# Side-chain chemistry at a nanobody interface with an ABC transporter-like protein

The site on this bacterial ABC transporter-like protein mixes exposed hydrophobic side chains with charged and polar ones. A nanobody must cover the former without stripping water from charges that it cannot pair. All structures and binding outcomes here are computed predictions, with no measured affinities behind them.

Target sequence: MMLLRGEELSKSYVIGDQRIHAVHTVSVDIVPGEFVAVIGHSGSGKSTLLSMLGGLTRPTSGTVYFENESLWGQRDSRRSLMRNERIGFVFQFSSLIPTLTALDNVVLPRMFGRERVSADVYSQAEALLDTVGLTEKIHCYPSELSGGQQRRVAIARSLINRPKLLFADEPTGDLDEQTEAEVMDLLLQTLNQDGTALLMVTHNNALAERADRVLKMKDGRLL

Starting nanobody: QVQLVESGGGMVQPGGSLRLSCAASGFAVGDNEMSWVRRAPGKGPEWVSTIYWSEGSTSYAESVEGRFTISRDNAKNTLYLQMNSLKPEDTALYYCAKLLELIEDGIELYWGQGTQVTVSS

Predicted complex (target, then binder):
């Protein structure tokens, strides 16, 4: 049973007077609970591929299915709801909103698309922050947190909607080696407990070797 | 470099109107899903409105539906929020937000600095 399936995905952009072909006819699938790593050099197309699979960037051609529903065949509002409810993201930078507390940052994804934030959501966010070891920091602002702590907040935020699939784009790329190991261990442990699938794009071969499958990209193509 | 700059906030009496602007650079507003979010004193963040990419359709929180209108001007690369029939409970710091793919720079969440709206009787 496939969780996610990308079929013959292509993406091109026009920048100035040039057309850039970021992804050339790529197909990929992910089964529930699977950890897939996509490796490649800068400019290989891996972040563009992740963005199309995650419903953030419309493919120039091809289609994406999530639990057998066409992601890009939906109305924009339905696609946004599917993405928000079923998919989580961890970005290369923490991207925490500096004027919001850790708690408020974690709650934020629950608010987009459909109204209805309840006190229950804040309780869930507190539990997630406790899970990532930040019980004493829930009211701290990002400036009061270390880089590793900010990353843990971002992980909690990515899980507030209890996604079936998490996309991670260089999730530890701005951290020192020791902090990177700690954050990755925490991420993988947390995902394993919930049976959450992971697609991680990275240039780090050591991190990629922890995956169930490793896909290699070069010049917009899977090798 | 991606940047979002909100403006147009201010002080207004109940029943008044304001139009907020979000000037974007580094990406095309018309090619992206864009949202307004607000934070009232003593409360957490609250979603206000979203304008969707290809259809240009819109959605609104129940508390603002019928009073607020989200729109965009692709030529000026600017997102707008027209706020009519303002109430004291609309007092908040208003942010525009988007998720953007940057070619070869990865994927990031962007959020402006906010613009203050104060509705006082």
């Amino acid at each position: 049973m496939m969780l996610l399936r990308g079929e013959e995905l292509s993406k091109s952009y026009v920048i100035g007077d040039q057309r850039i072909h970021a992804v050339h006819t790529v197909s990929v699938d992910i089964v529930p609970g699977e950890f897939v790593a996509v490796i490649g050099h800068s400019g290989s197309g891996k972040s563009t591929l992740l963005s199309m699979l995650g419903g953030l960037t419309r493919p120039t051609s091809g289609t994406v299915y999530f639990e057998n529903e066409s992601l890009w065949g939906q109305r924009d509002s339905r696609r946004s709801l599917m993405r928000n409810e079923r998919i989580g993201f961890v970005f290369q930078f923490s991207s925490l909103i500096p004027t919001l507390t850790a708690l408020d940052n974690v709650v934020l994804p629950r608010m987009f698309g459909r109204e209805r934030v309840s006190a229950d959501v804040y309780s869930q966010a507190e539990a997630l922050l406790d899970t990532v070891g930040l019980t004493e920091k829930i009211h701290c602002y990002p400036s009061e947190l270390s880089g590793g702590q900010q990353r843990r907040v971002a992980i909690a935020r990515s899980l507030i909607n209890r996604p079936k699939l998490l996309f991670a784009d260089e999730p530890t790329g701005d951290l020192d080696e020791q902090t990177e190991a700690e954050v990755m261990d925490l991420l993988l442990q947390t995902l394993n407990q919930d049976g959450t699938a992971l697609l991680m794009v990275t240039h780090n071969n050591a991190l990629a070797e922890r995956a169930d499958r490793v896909l290699k990209m070069k010049d917009g193509r899977l090798l | 470099q991606v940047q979002l700059v909100e403006s147009g906030g201010g002080m207004v009496q109940p029943g008044g109107s304001l139009r907020l602007s979000c000037a974007a650079s580094g990406f095309a507003v018309g090619d992206n899903e864009m949202s307004w979010v607000r934070r009232a004193p003593g409360k957490g963040p609250e979603w206000v409105s979203t304008i969707y990419w290809s259809e240009g359709s819109t959605s609104y929180a129940e508390s603002v539906e019928g009073r607020f209108t989200i729109s965009r001007d692709n030529a000026k690369n600017t997102l707008y929020l027209q706020m009519n029939s303002l109430k004291p409970e609309d007092t908040a710091l208003y942010y525009c937000a988007k998720l953007l793919e940057l070619i070869e720079d990865g994927i990031e969440l962007y959020w402006g600095q906010g613009t203050q709206v104060t509705v006082s009787s």

Residues are numbered sequentially along each chain, not by an antibody scheme. In the starting model, CDR1 and CDR2 meet the target helix spanning Asp76 to Arg83, CDR3 lies against target Leu56 and Phe91, and the framework covers target Leu108 and Phe112. Each mutant is made from, and compared with, the current lead, initially the starting nanobody.

## CDR2 and the target helix

Y52R and E55R replace a tyrosine lying against target Asp76, Ser77 and Ser80 and a glutamate touching target Arg75 and Asp76. The pair can be thought of as a predicted downgrade to binding. Binder Arg52 misses target Ser80, and binder Arg55 approaches target Arg58, suggesting poorer packing and a new repulsion.

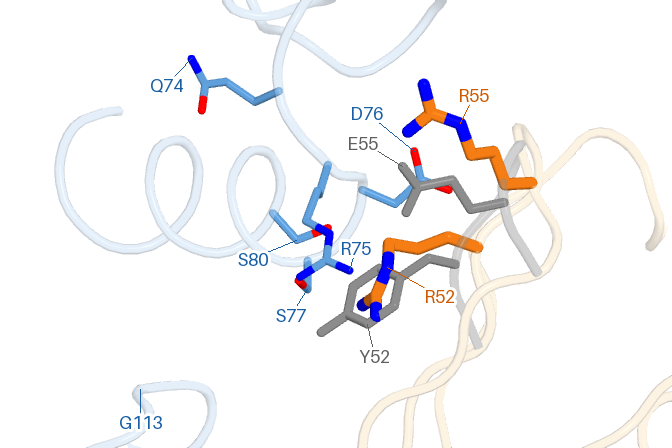
Y52R and E55R near target Asp76, Ser77 and Ser80, with old side chains gray, new ones orange and target residues blue. Only one of the repeated predictions is pictured each time, with dashes for its possible hydrogen bonds; only those that persist from model to model count as bonds in the text.

Y52S, W53E and L109H remove that tyrosine, a tryptophan touching target Thr57, Arg58 and Trp72, and a leucine on target Phe91. This binder is a weaker predicted hit than the current lead. The serine hydrogen-bonds to target Asp76, the glutamate pairs with target Arg79 but sits near Asp76, and the histidine only grazes the surface. The new polar bonds apparently do not repay the lost packing.

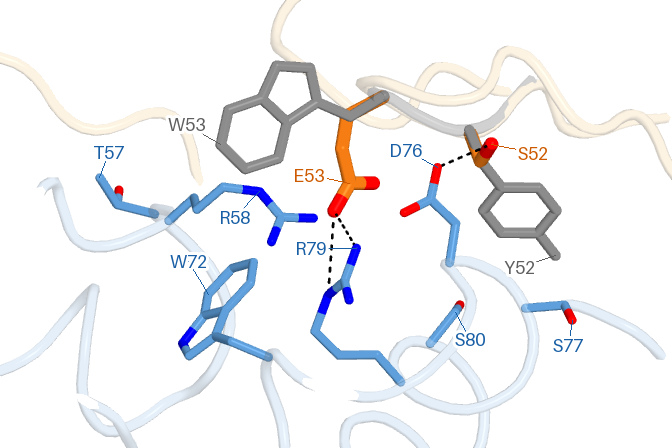
W53E and Y52S with target Trp72, Asp76 and Arg79.

S54H replaces a serine that hydrogen-bonds to target Asp76. What it does to modelled binding is essentially nothing, and it is not retained. The histidine merely brushes that aspartate, so the lost bonds seem to contribute little.

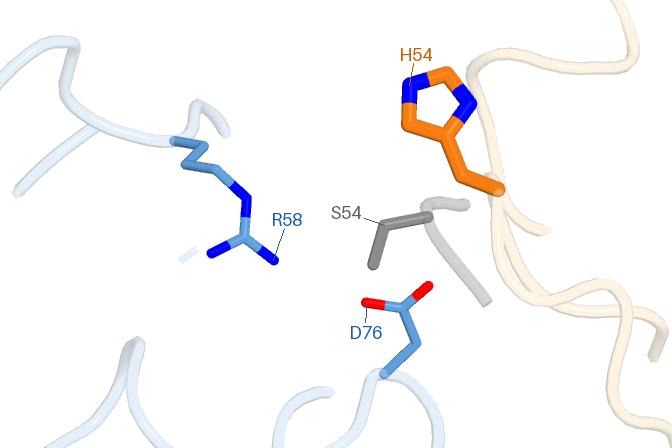
S54H beside target Arg58 and Asp76.

## CDR3 and the hydrophobic patch

L100G, D105N and E108Q alter a leucine without lasting contacts, an aspartate grazing target Gln92 and a glutamate on target Phe93. The predicted outcome is a gain of affinity, and this mutant becomes the current lead. The glutamine keeps the glutamate's contact, the other two hardly engage, and binder Leu99 now reaches target Phe89. Reduced charge or a freer backbone may help the loop settle, but no substitution can be credited alone.

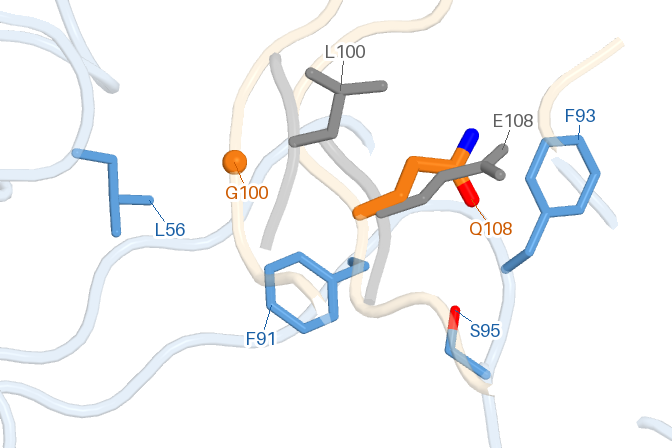
E108Q and L100G with target Leu56, Phe91 and Phe93.

Y52L and I107Q replace the helix-facing tyrosine and an isoleucine nestled among target Leu50, Ser51, Leu56 and Phe91. Together they amount to a large predicted downgrade. No reliable binding pose emerges, although a polar amide would plausibly suit the isoleucine's mostly hydrophobic surroundings poorly.

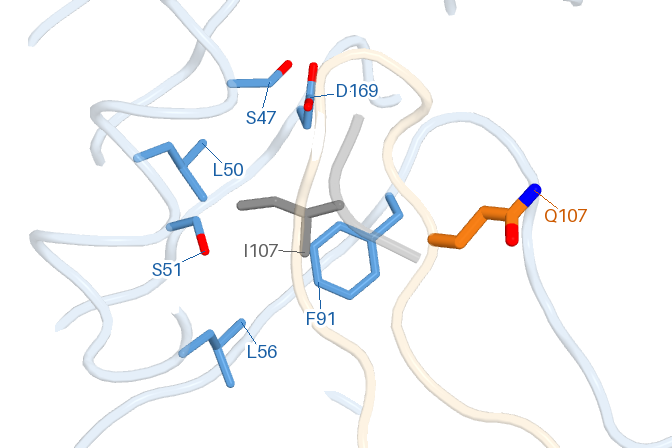
I107Q with target Leu50, Leu56 and Phe91.

L99V shortens a leucine touching target Leu56, Phe89 and Phe91, while E101Q neutralizes a glutamate hydrogen-bonded to target Tyr13 and Thr48. The resulting binder is expected to be weaker than the current lead. The valine touches target Phe112 instead, and the glutamine rests on target Ser51 and Leu56 without those hydrogen bonds. Either change could be responsible.

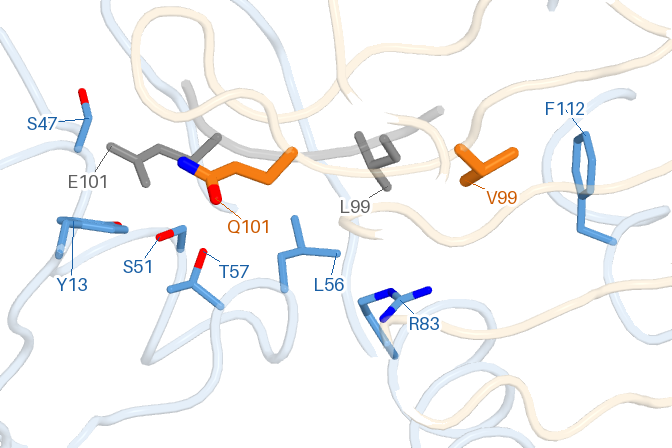
E101Q and L99V with target Tyr13, Ser51, Leu56 and Phe112.

## The helix face and the flanks of CDR3

Y52F removes the hydroxyl from the helix-facing tyrosine, and L109V trims a leucine that touches target Phe91 and makes a backbone hydrogen bond with target Ser95. Their effect on computed binding is to reduce it sharply. The phenylalanine preserves the helix contacts, whereas the valine scarcely reaches target Phe91. Loosened CDR3 contacts are a likely cause, though the hydroxyl may also matter.

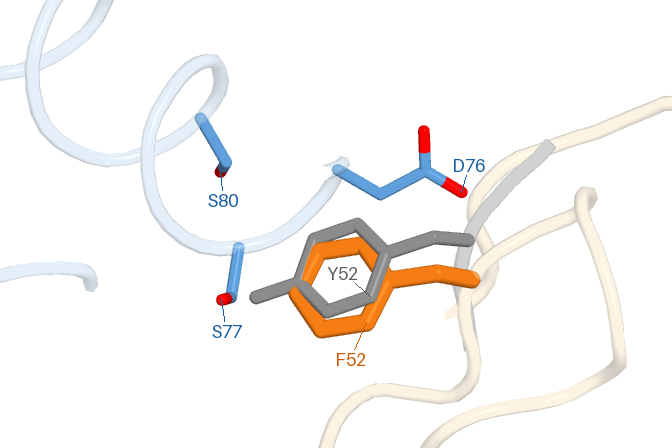
Y52F against target Asp76, Ser77 and Ser80.

Y52T alone exchanges the ring spanning target Asp76, Ser77 and Ser80 for a small polar side chain. The prediction is a loss of affinity. Threonine hydrogen-bonds to the aspartate but reaches neither serine, which suggests that broad coverage of the helix is worth more than this bond.

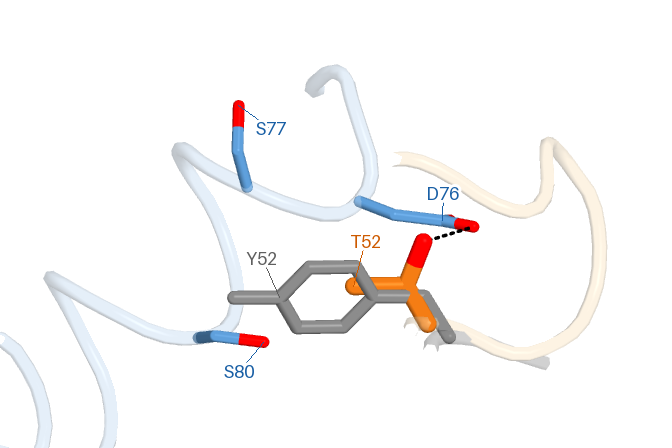
Y52T against target Asp76, Ser77 and Ser80.

E33N, L99E and I103V change a glutamate bonded to target Ser80 and Arg83, the leucine on the hydrophobic patch, and an isoleucine touching target Tyr13 and Ile15. The set is best read as a large downgrade to predicted binding. The pose shifts: binder Glu99 takes over the salt bridge to target Arg83, the asparagine bonds to target Asp76 and Ser80, and the valine disengages. Relocating the charge probably costs hydrophobic packing.

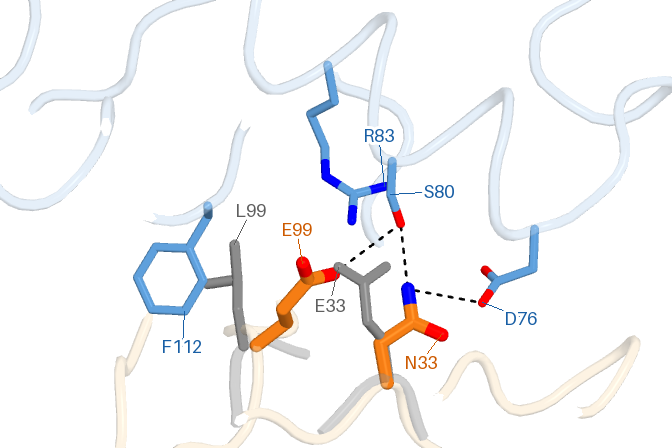
L99E and E33N near target Asp76, Ser80 and Arg83, with the old binder laid onto the new pose.

S35G, E101Q and I107E affect a serine on target Phe112, the glutamate bonded to target Tyr13 and Thr48, and the isoleucine beside target Phe91. This binder is a far weaker predicted hit than the current lead. In its shifted pose, none of the new residues holds a contact, perhaps because a carboxylate is costly to bury where the isoleucine sat.

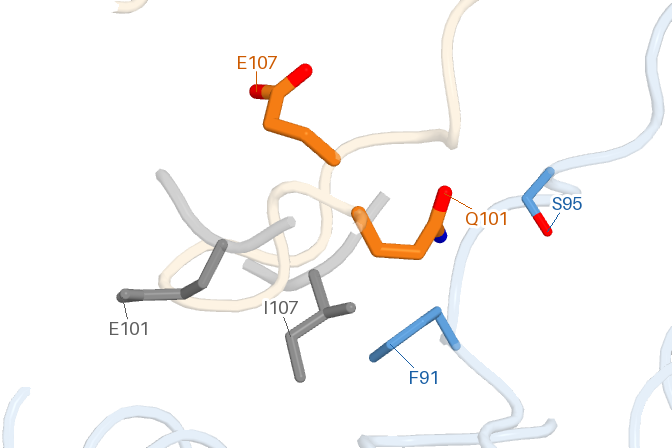
I107E and E101Q near target Phe91 and Ser95, with the old binder laid onto the new pose.

E33Y, W53N and E101M replace both hydrogen-bonding glutamates and a tryptophan that now only skims target Arg58 and Asp76. What they do to expected binding is reduce it greatly. The complex cannot be modelled with confidence, so loss of the salt bridge to target Arg83 is only a candidate explanation.

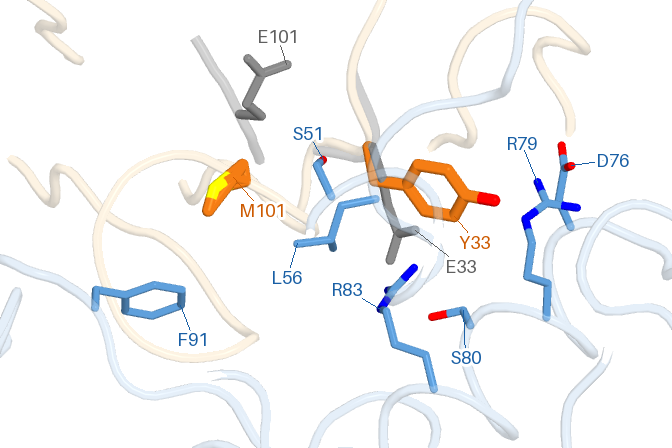
E101M and E33Y near target Ser51, Ser80 and Arg83, with the mutant laid onto the earlier design's pose.

Y52Q and L109Y replace the tyrosine on the helix and the leucine on target Phe91. The predicted outcome is a loss of affinity. The glutamine hydrogen-bonds to target Ser80, and the new tyrosine spreads across target Phe91, Leu108, Phe112 and Arg157. These added contacts apparently fail to offset removal of the CDR2 ring.

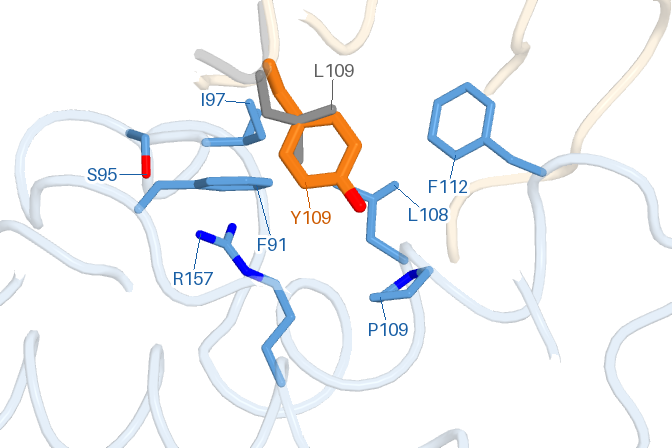
L109Y among target Phe91, Leu108, Phe112 and Arg157.

Y52R, G100M and L109Q alter the same two positions and a glycine lightly touching target Leu56. They can be regarded as a severe downgrade to modelled binding. Without a dependable pose, contacts cannot explain the result.

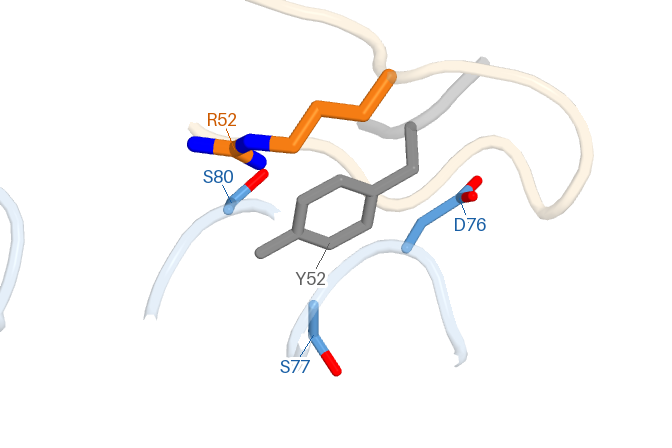
Y52R with target Asp76, Ser77 and Ser80.

## CDR1 and the charged end of the helix

E33H changes only the glutamate that hydrogen-bonds to target Ser80 and forms a salt bridge with target Arg83. The histidine binder is predicted to be far weaker than the current lead, and its placement is uncertain. A mostly neutral imidazole cannot replace a carboxylate opposite arginine, which points to this charge pair as an anchor.

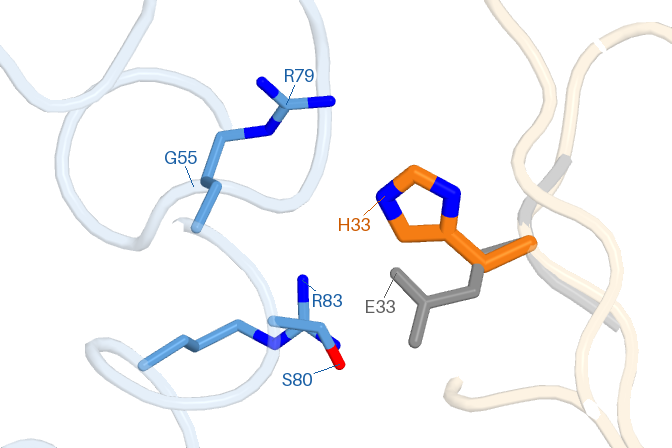
E33H near target Ser80 and Arg83, with the mutant laid onto the earlier design's pose.

## Along the CDR3 loop

I103T and L109D put polar residues in place of the isoleucine on target Tyr13 and Ile15 and the leucine on target Phe91. Their effect on predicted binding is to improve it, and both pass into the current lead. The threonine makes no lasting contact, while the aspartate preserves the leucine's contacts. Binder Leu99 moves from the hydrophobic patch to target Phe112, and binder Leu102 meets target Ser47 and Thr48, so the benefit may come from loop rearrangement.

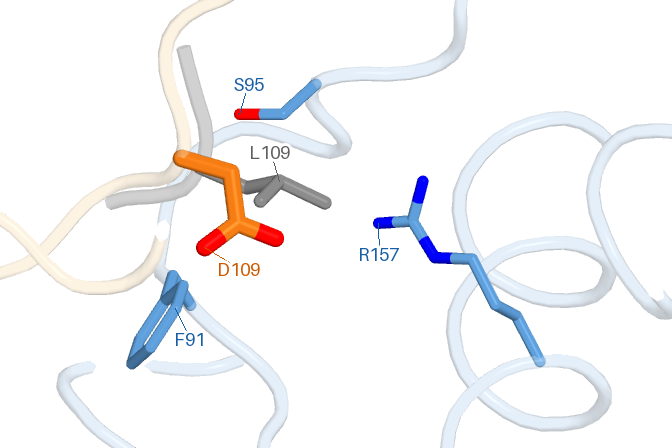
L109D with target Phe91, Ser95 and Arg157.

Y52H, L102M and D109I replace the helix-facing tyrosine, the leucine on target Ser47 and Thr48, and the aspartate on target Phe91. The computed outcome is a large loss of affinity. The histidine misses target Ser80, the methionine adds target Tyr13, and the isoleucine keeps the aspartate's contacts. Reduced helix coverage may contribute, as may the departure of binder Leu99 from target Phe112.

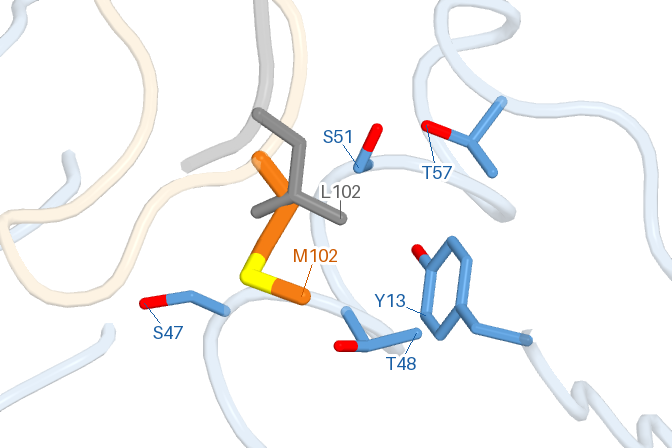
L102M with target Tyr13, Ser47 and Thr48.

E101L replaces a glutamate that has no persistent target contact in the current lead. It can be thought of as a predicted upgrade to binding, and it is carried forward. The leucine has no persistent contact either, although binder Trp53 regains target Trp72. Direct contacts do not explain the gain; shedding an unpaired charge is one possibility.

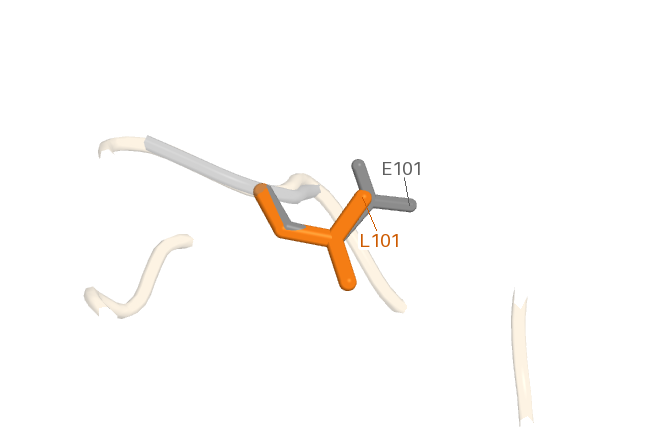
E101L, with no target residue close enough to be drawn.

## What the target asks of a binder

The best design overall carries L100G, E101L, I103T, D105N, E108Q and L109D. It has a confidently modelled interface and is predicted to bind far better than the start.

Final nanobody: QVQLVESGGGMVQPGGSLRLSCAASGFAVGDNEMSWVRRAPGKGPEWVSTIYWSEGSTSYAESVEGRFTISRDNAKNTLYLQMNSLKPEDTALYYCAKLGLLTENGIQDYWGQGTQVTVSS

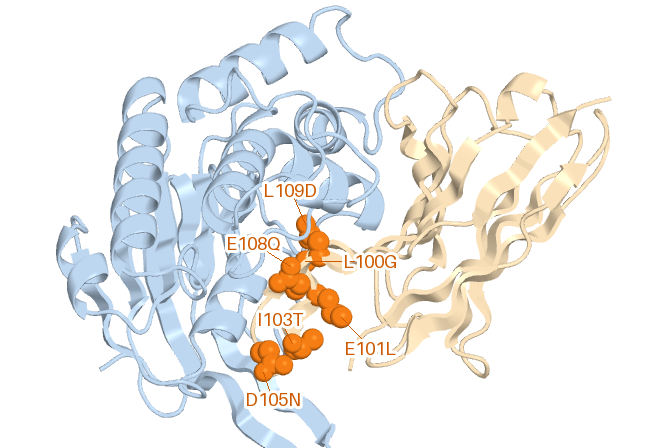
The final complex, with the target pale blue, the binder pale orange and side chains that differ from the start as orange spheres.

The predictions favor glutamate at binder position 33, opposite target Arg83, and tyrosine at position 52, across the same helix; single substitutions support both. Hydrophobic residues at binder positions 99 and 107, near target Phe112 and Phe91 respectively, also appear preferred, though that evidence comes from combined substitutions. Framework residues Val37, Pro45, Trp47 and Trp111 supply further packing, and binder Arg39 pairs with target Asp104, but none of these is varied.

Elsewhere in CDR3, the favored combination has glycine at 100, uncharged residues at 101, 103, 105 and 108, and aspartate at 109. The predictions argue against losing the charge at binder position 33, replacing its Tyr52, making position 107 polar, or assuming that additional contacts alone mean tighter binding.